# Mutating a helical minibinder against a TolC family protein

A tyrosine stands out on one helical face of the target, a TolC family protein from a Latescibacteria bacterium. An arginine lies one turn away, and valines alternate with polar and acidic residues farther along.

Target sequence: MERAIRLEVRTAYINLRTAAERVKLSEKQVESARESYEAALGRYEVGVAPITEVIDAQVALSEGKVNHTRAVYDYLYAKAALDKAIGRTPYVGR

Starting minibinder, 86 residues: QKKSSSEEELEAYMKLIEILAKEIENLAKLLEQLISSGASPEMIQRAYSLYQEVVALFAAVVARAKDDDDDDDDDEVEAARRAISF

In silico complex, binder last:
């Protein structure tokens, strides 16, 4: 039924928009983690923080980068899912 | 138009593969640093779990890039592979 197919396509489109927002959010999260890493490194270089603080911040930054890469992948996956939903829309007159 | 939507999608996957390969390399180096510096077992486990996650994501992106280049016929093979991972 056309209404059910339109709902499927609309849902896939909303998922794609949501994935796009997550890419933007994860970019900001990486930048925040990078700033924290740079601060920890600066404190270590002047002798007021241990190397373990720098390493912990480096792991957190790595987590942020992987999360961003996953968000980009999820966006591409959502785009492919939308294309698949559109491709399953019945041809007019079928 | 510059490229079709399918060609743009494949290029995005290939770029993501390159990024993930670098992330895998950097995480391997980080793990070596954590071990040699005597980091806590908890921190080493955290970084190793992240390494495993990136390797899995790399495999997933490669599978999608191959599927995007070919047809959907390979989806059944990938589903079977996932099922045996349980």
């Amino acid at each position: 039924m056309e209404r059910a197919i339109r709902l499927e396509v609309r849902t896939a489109y909303i998922n794609l928009r949501t994935a796009a927002e997550r890419v933007k959010l994860s970019e900001k999260q990486v930048e925040s983690a990078r700033e924290s890493y740079e601060a920890a490194l600066g404190r270590y270089e002047v002798g007021v923080a241990p190397i373990t603080e720098v390493i912990d911040a480096q792991v957190a930054l790595s987590e942020g980068k992987v999360n961003h890469t996953r968000a980009v992948y999820d966006y591409l996956y959502a785009k492919a899912a939308l294309d698949k939903a559109i491709g399953r829309t019945p041809y007019v007159g079928r | 138009q510059k490229k079709s939507s399918s060609e743009e999608e494949l290029e995005a996957y290939m770029k993501l593969i390159e990024i993930l390969a670098k992330e895998i390399e950097n995480l391997a180096k980080l793990l070596e640093q954590l071990i040699s510096s005597g980091a806590s077992p908890e921190m080493i486990q955290r970084a190793y779990s992240l390494y495993q996650e990136v390797v899995a994501l790399f495999a997933a992106v490669v599978a999608r890039a191959k599927d995007d280049d070919d047809d959907d016929d390979d989806d059944e093979v990938e589903a079977a592979r996932r099922a045996i991972s349980f």

All structures and outcomes here are model predictions, so experiments might tell a different story.

The binder lays two helices along this face, from target I55 past the arginine, R70, to the tyrosine, Y73, and its neighbors. Each mutant is built on and compared with the reference, the best design so far. Residues belong to the binder unless marked as the target's.

## L50E and V61I

The predicted effect of L50E with V61I is strongly negative. In helix 2, L50 rests against target S62, E63 and V66, and V61 against target Y73, but the mutant cannot be placed reliably. Repulsion between E50 and target E63 is a plausible cause, though I61 may contribute.

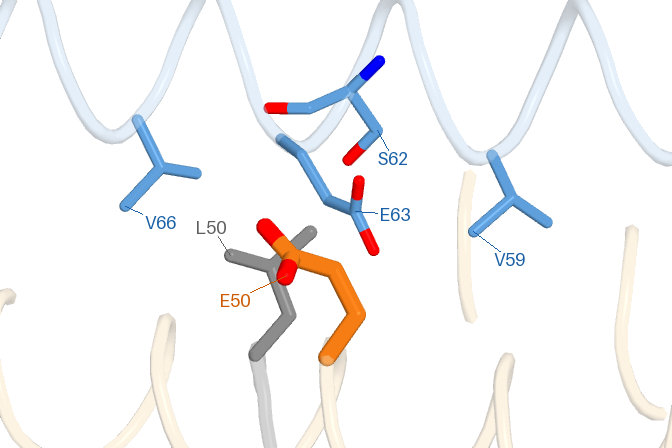
L50E beside target S62, E63 and V66, with the old side chain gray, the new one orange and target residues blue. Each close-up shows one of several predicted models, with close polar atoms joined by dashes; some don't hold up in repeat predictions, and the text doesn't count them.

## L20F and V54A

With L20F and V54A, the design is less likely to bind, by the model. On helix 1, F20 touches target T69 just as leucine does. On helix 2, A54 no longer reaches target V66. I19 picks up target T69, but L57 loses target T69 and Y73, suggesting looser central packing.

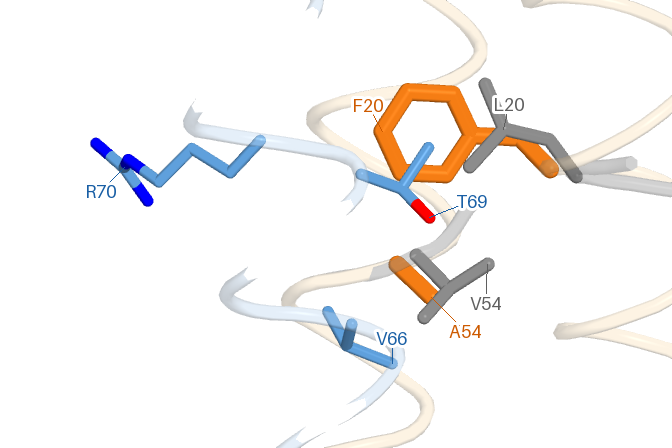
L20F and V54A near target V66, T69 and R70.

## E9I and R46N

E9I with R46N is far inferior by the score. The first mutation removes a helix 1 acid near target D83, while the second removes a helix 2 arginine that covers target V59 and forms a salt bridge with target E63. No dependable complex emerges, so losing the arginine may outweigh any relief from repulsion.

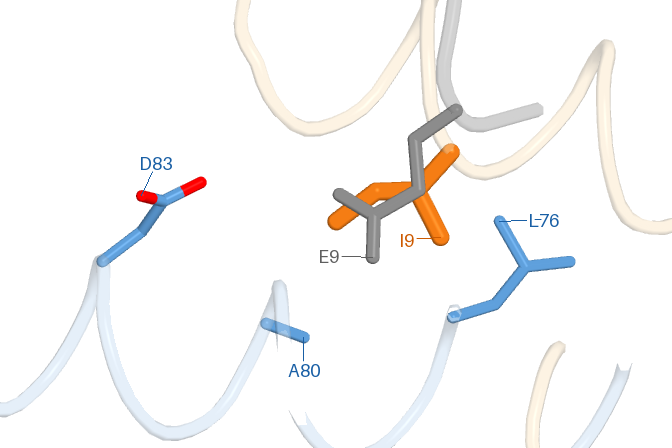
E9I near target L76, A80 and D83.

## A12G, L50F and L57E

A12G, L50F and L57E make binding much less likely, by the model. In the reference, A12 meets target L76, and L57 lies across target T69, R70 and Y73. The mutant's placement is uncertain, and each mutation is suspect: glycine loosens helices, phenylalanine may crowd position 50, and glutamate puts charge into a packed site.

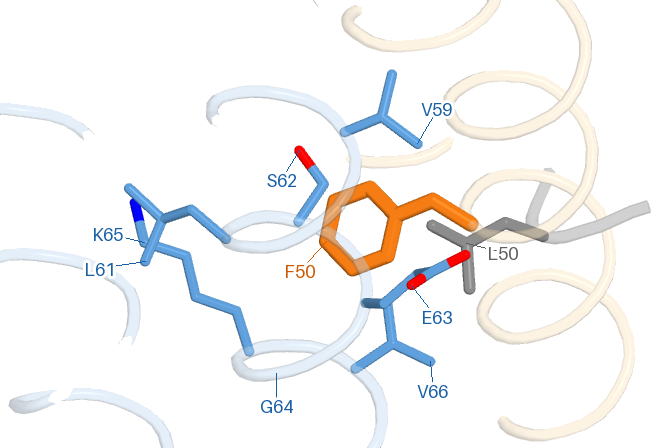
L50F laid onto the reference pose, near target S62, E63 and V66.

## Y13V and L50M

Y13V and L50M have a large negative predicted effect. The shorter V13 on helix 1 only grazes target L76, while M50 keeps target S62 and E63 but loses target V66. Contacts from E23 to target V66 and M43 to target D56 also disappear, so packing seems to thin along the whole face.

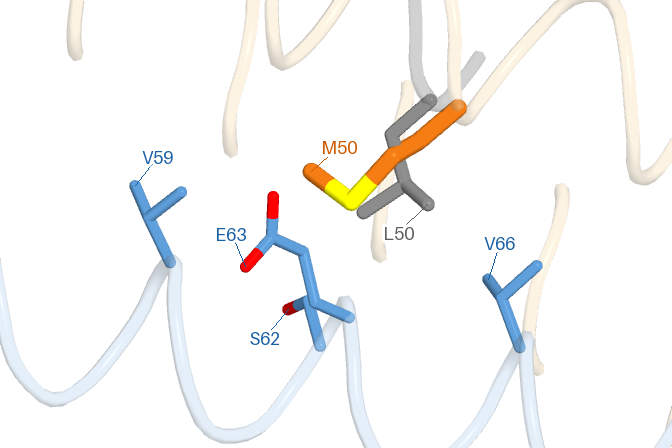
L50M beside target S62, E63 and V66.

## L20A, Q33K and A60E

The predicted effect of L20A, Q33K and A60E is positive. On helix 2, A60 hardly reaches target Y73, whereas E60 lies against the ring and forms a salt bridge with target R70. On helix 1, K33 turns a glancing contact with target Q58 into a hydrogen bond, and A20 gives up target T69. L34 gains target V59, while E23 loses target V66.

The new polar pairings may outweigh the lost packing, but no mutation is tested alone. All three enter the reference.

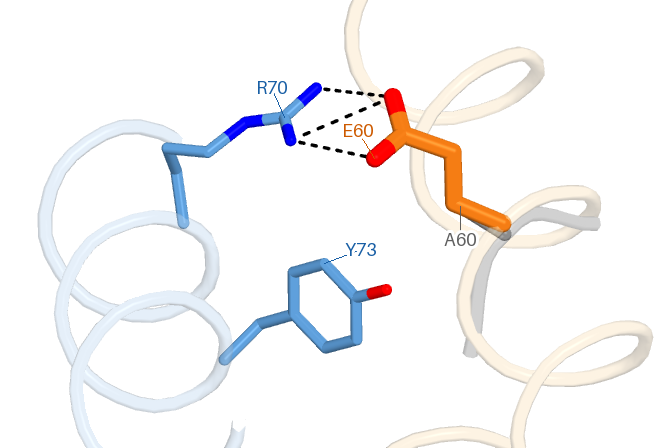
A60E beside target R70 and Y73.

## R64H and E76A

R64H with E76A scores about the same, and neither is kept. Histidine, like arginine, offers a flat group and lies against target Y73 and Y77, which may explain the tolerance. Farther along helix 2, position 76 has no lasting target contact in either form.

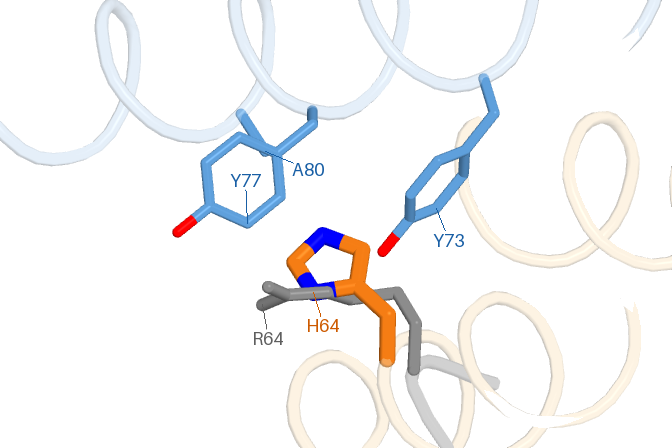
R64H near target Y73, Y77 and A80.

## L50A and A79R

The mutant carrying L50A and A79R is superior by the score and becomes the reference. Of leucine's three partners, A50 retains only target E63, and position 79 stays out of the interface. L27 now reaches target S62, while L34 loses target V59. A smaller residue at 50 may let the helices settle differently, although an indirect effect of R79 cannot be excluded.

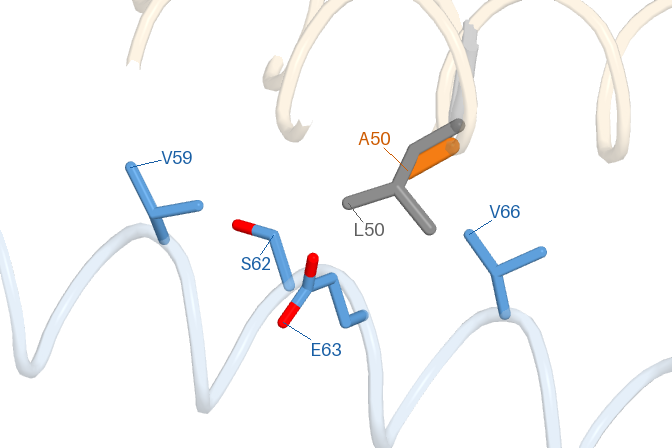
L50A beside target S62, E63 and V66.

## E23W, L30A and E53T

By the model, E23W with L30A and E53T is far less likely to bind. In the reference, E23 on helix 1 hydrogen-bonds to target T69, L30 covers target Q58 and V59, and E53 on helix 2 pairs with target R70. The mutant finds no convincing arrangement, perhaps because three supports change at once.

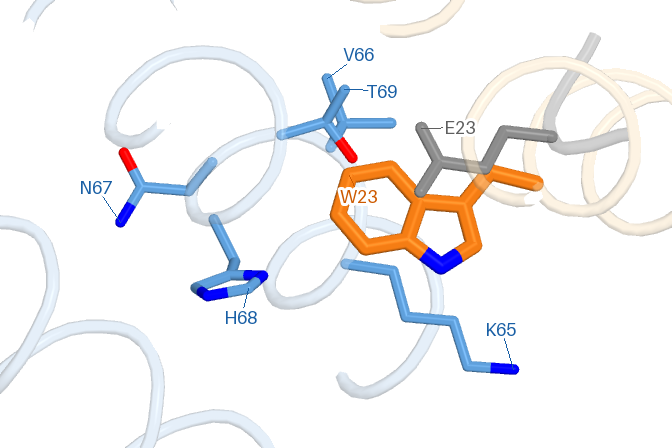
E23W laid onto the reference pose, near target K65, V66 and T69.

## R46Q, V54A and E60T

R46Q, V54A and E60T give a mutant that is inferior by the score. Q46 replaces the salt bridge to target E63 with a hydrogen bond, and T60 keeps target Y73 but loses target R70. A54 still touches target V66 this time. Since packing survives and even grows at target I55 and V59, the missing charge pairs are the likelier cause.

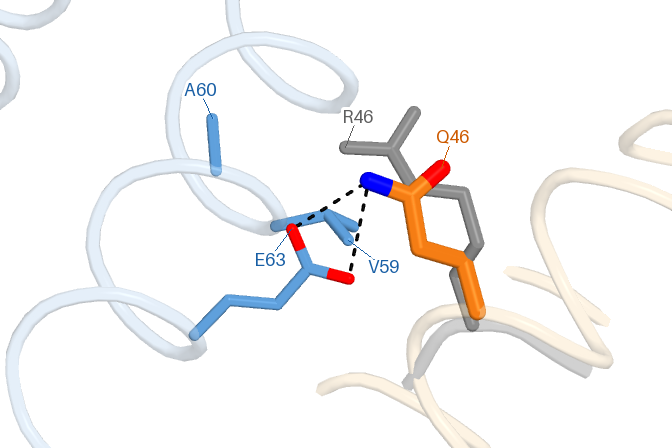
R46Q near target V59, A60 and E63.

## L16D, M43F and A50Q

For L16D, M43F and A50Q, the predicted effect is sharply negative. L16 on helix 1 normally sits against target V72 and Y73, and M43 on helix 2 against target D56 and V59. The binder now adopts another pose, in which none of the mutated residues holds a contact. Aspartate is a poor match for the nonpolar patch at position 16 and may help drive the move.

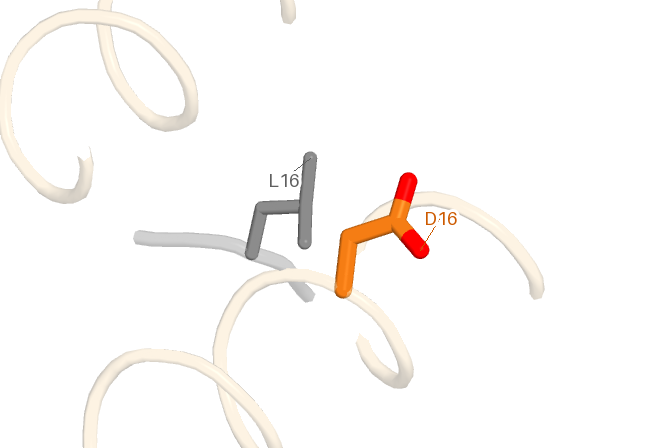
L16D with the old binder laid onto the new pose, where no target residue is close enough to be drawn.

## A12L, L27F and L30V

Combining A12L, L27F and L30V leaves the design much less likely to bind, by the model. These helix 1 positions face target L76, S62 and the Q58/V59 pair, respectively. No trustworthy complex is predicted even though all three stay nonpolar, which suggests that size and shape matter too.

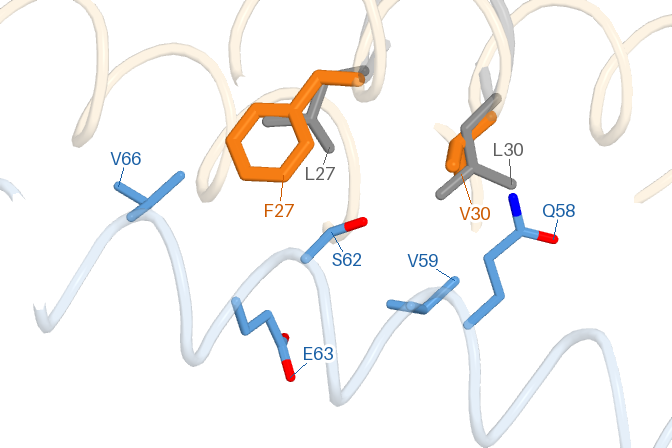
L27F and L30V laid onto the reference pose, near target Q58, V59 and S62.

## E53Q and L57M

By the score, E53Q with L57M is greatly inferior. M57 touches target T69, R70 and Y73 as leucine does, but neutral Q53 loses the salt bridge to target R70 and only brushes target V66. That points toward the lost charge, although methionine's flexibility could also carry a cost.

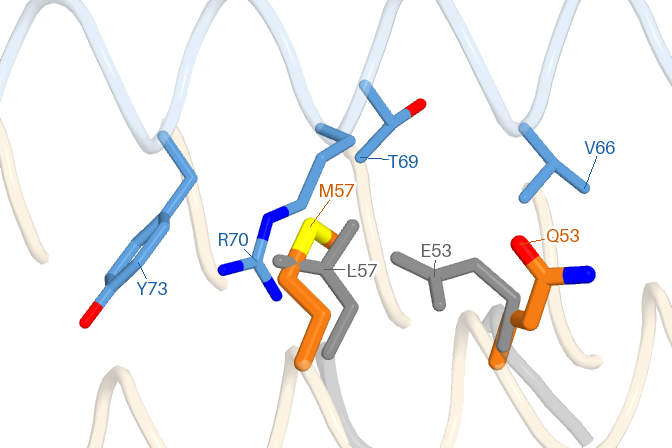
L57M and E53Q near target V66, T69, R70 and Y73.

## E23R, L30F and E53A

A strongly negative predicted effect follows E23R, L30F and E53A. The mutant's position is unresolved, but the reference contacts suggest reasons. Arginine would bring positive charge beside target K65, alanine cannot pair with target R70, and phenylalanine may crowd target Q58 and V59.

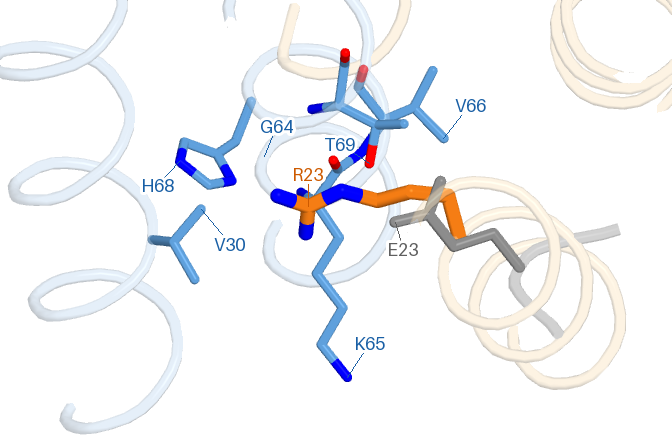
E23R laid onto the reference pose, near target K65, V66 and T69.

## M43I, V54T and E60N

The M43I, V54T and E60N mutant is less likely to bind, by the model. I43 and T54 keep their partners, while N60 retains target Y73 without the salt bridge to target R70. L27, L30 and A50 also lose target S62, V59 and E63, respectively, so both charge and fit may suffer.

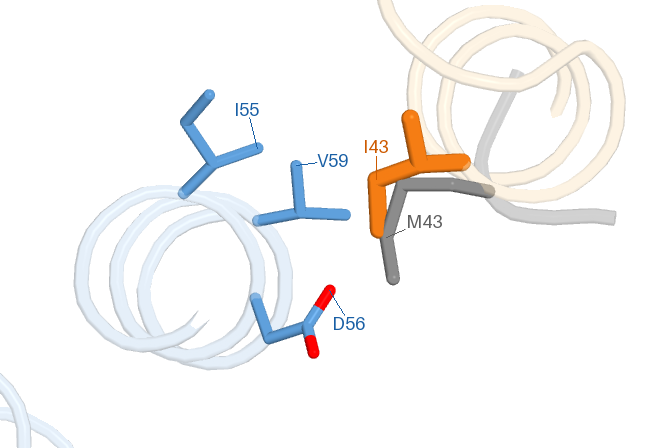
M43I near target I55, D56 and V59.

## L27I, A50G and E60Q

Together, L27I, A50G and E60Q have a negative predicted effect. I27 only skims target S62 and V66, and G50 loses target E63. Q60 stays on target Y73 but offers target R70 a hydrogen bond in place of a salt bridge. Any of these could matter, as could glycine's tendency to destabilize a helix.

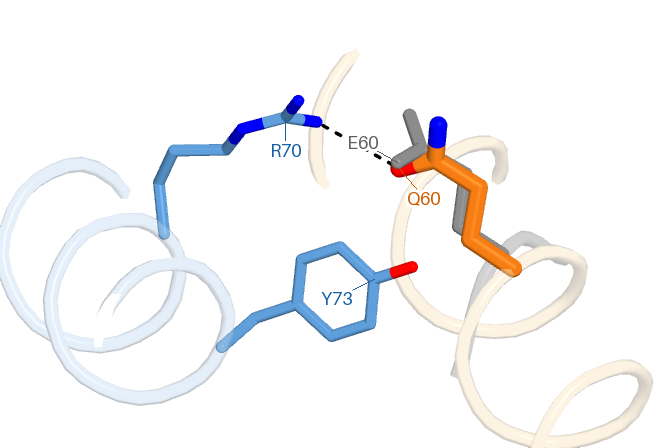
E60Q beside target R70 and Y73.

## A12S and M43E

A12S plus M43E proves far inferior by the score, and the model cannot settle on a bound structure. Serine would set a hydroxyl against nonpolar target L76. Glutamate would replace methionine's packing with a negative charge beside target D56, a plausible source of repulsion.

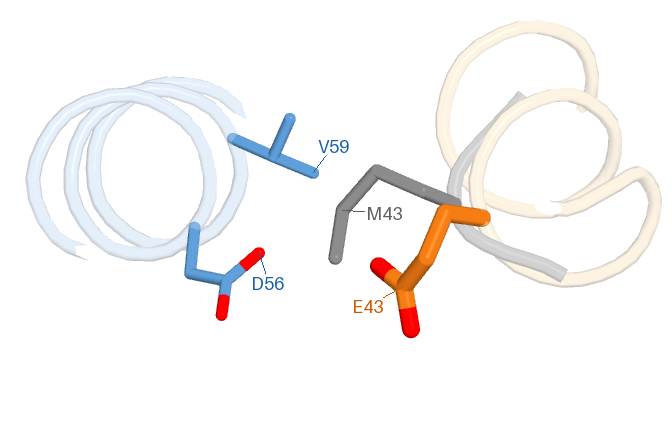
M43E laid onto the reference pose, near target D56 and V59.

## E23D and A50W

With E23D and A50W, binding is much less likely, by the model. The shorter D23 keeps the hydrogen bond to target T69 but loses target K65 and V66, while W50 spreads over target V59, E63 and V66. Other contacts appear, including hydrogen bonds from E60 and R64 to target Y73, yet Y13, L27 and M43 each lose a partner. The bulky ring may disturb the fit, so added contacts need not mean improvement.

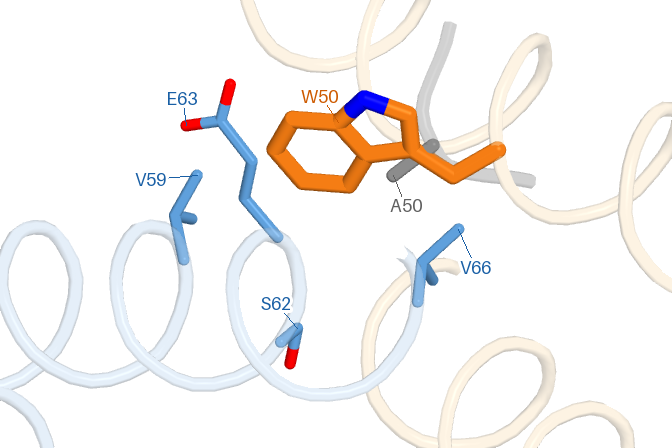
A50W beside target V59, S62, E63 and V66.

## S6K and E23Q

The predicted effect of S6K with E23Q is roughly neutral, and the reference stands. Position 6 remains outside the interface. Q23 keeps its contact with target V66 and its hydrogen bond to target T69, and also bonds to the backbone of target K65. Length and hydrogen bonding may therefore matter more than charge here.

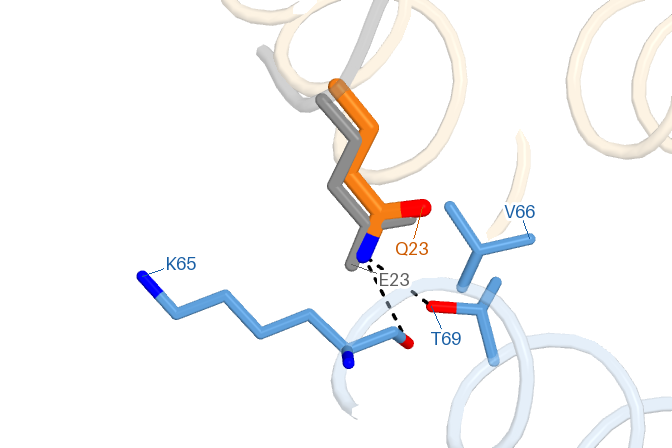
E23Q beside target K65, V66 and T69.

## The final design

The best design carries L20A, Q33K, L50A, A60E and A79R. It is superior to the start by the score, and its interface is predicted with confidence.

Final sequence: QKKSSSEEELEAYMKLIEIAAKEIENLAKLLEKLISSGASPEMIQRAYSAYQEVVALFAEVVARAKDDDDDDDDDEVERARRAISF

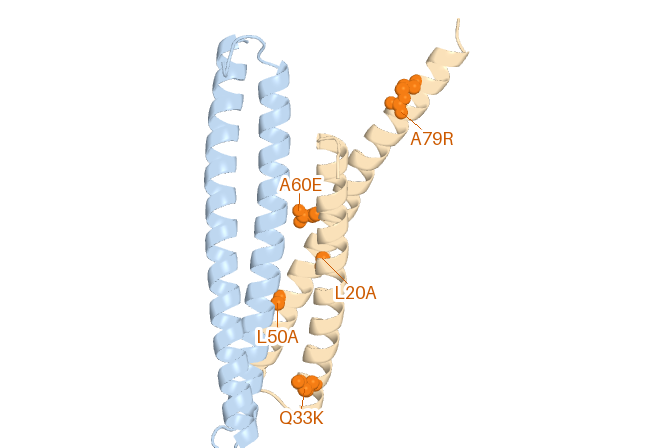
The whole final complex, with the target pale blue, the binder pale orange and side chains that differ from the start as orange spheres.

## What this target wants from a binder

Because mutations come in groups, preferences at single positions are inferences. The predictions favor complementary charges along helix 2: glutamates at 53 and 60 for target R70, and arginine at 46 for target E63. Position 23 suits glutamate or glutamine, long enough to touch target V66 while bonding to target T69.

They also favor keeping the packing at both ends. Y13, L16, L57 and V61 surround target Y73, joined by arginine or histidine at 64, while A12 meets target L76. At the other end, L30 and M43 cover target V59. In between, L27 meets target S62, V54 meets target V66, and alanine appears to suit position 50.

The predictions disfavor designs with large residues or glycine at 50, neutral replacements for the salt bridges, or acids placed on nonpolar patches or beside target D56 and E63.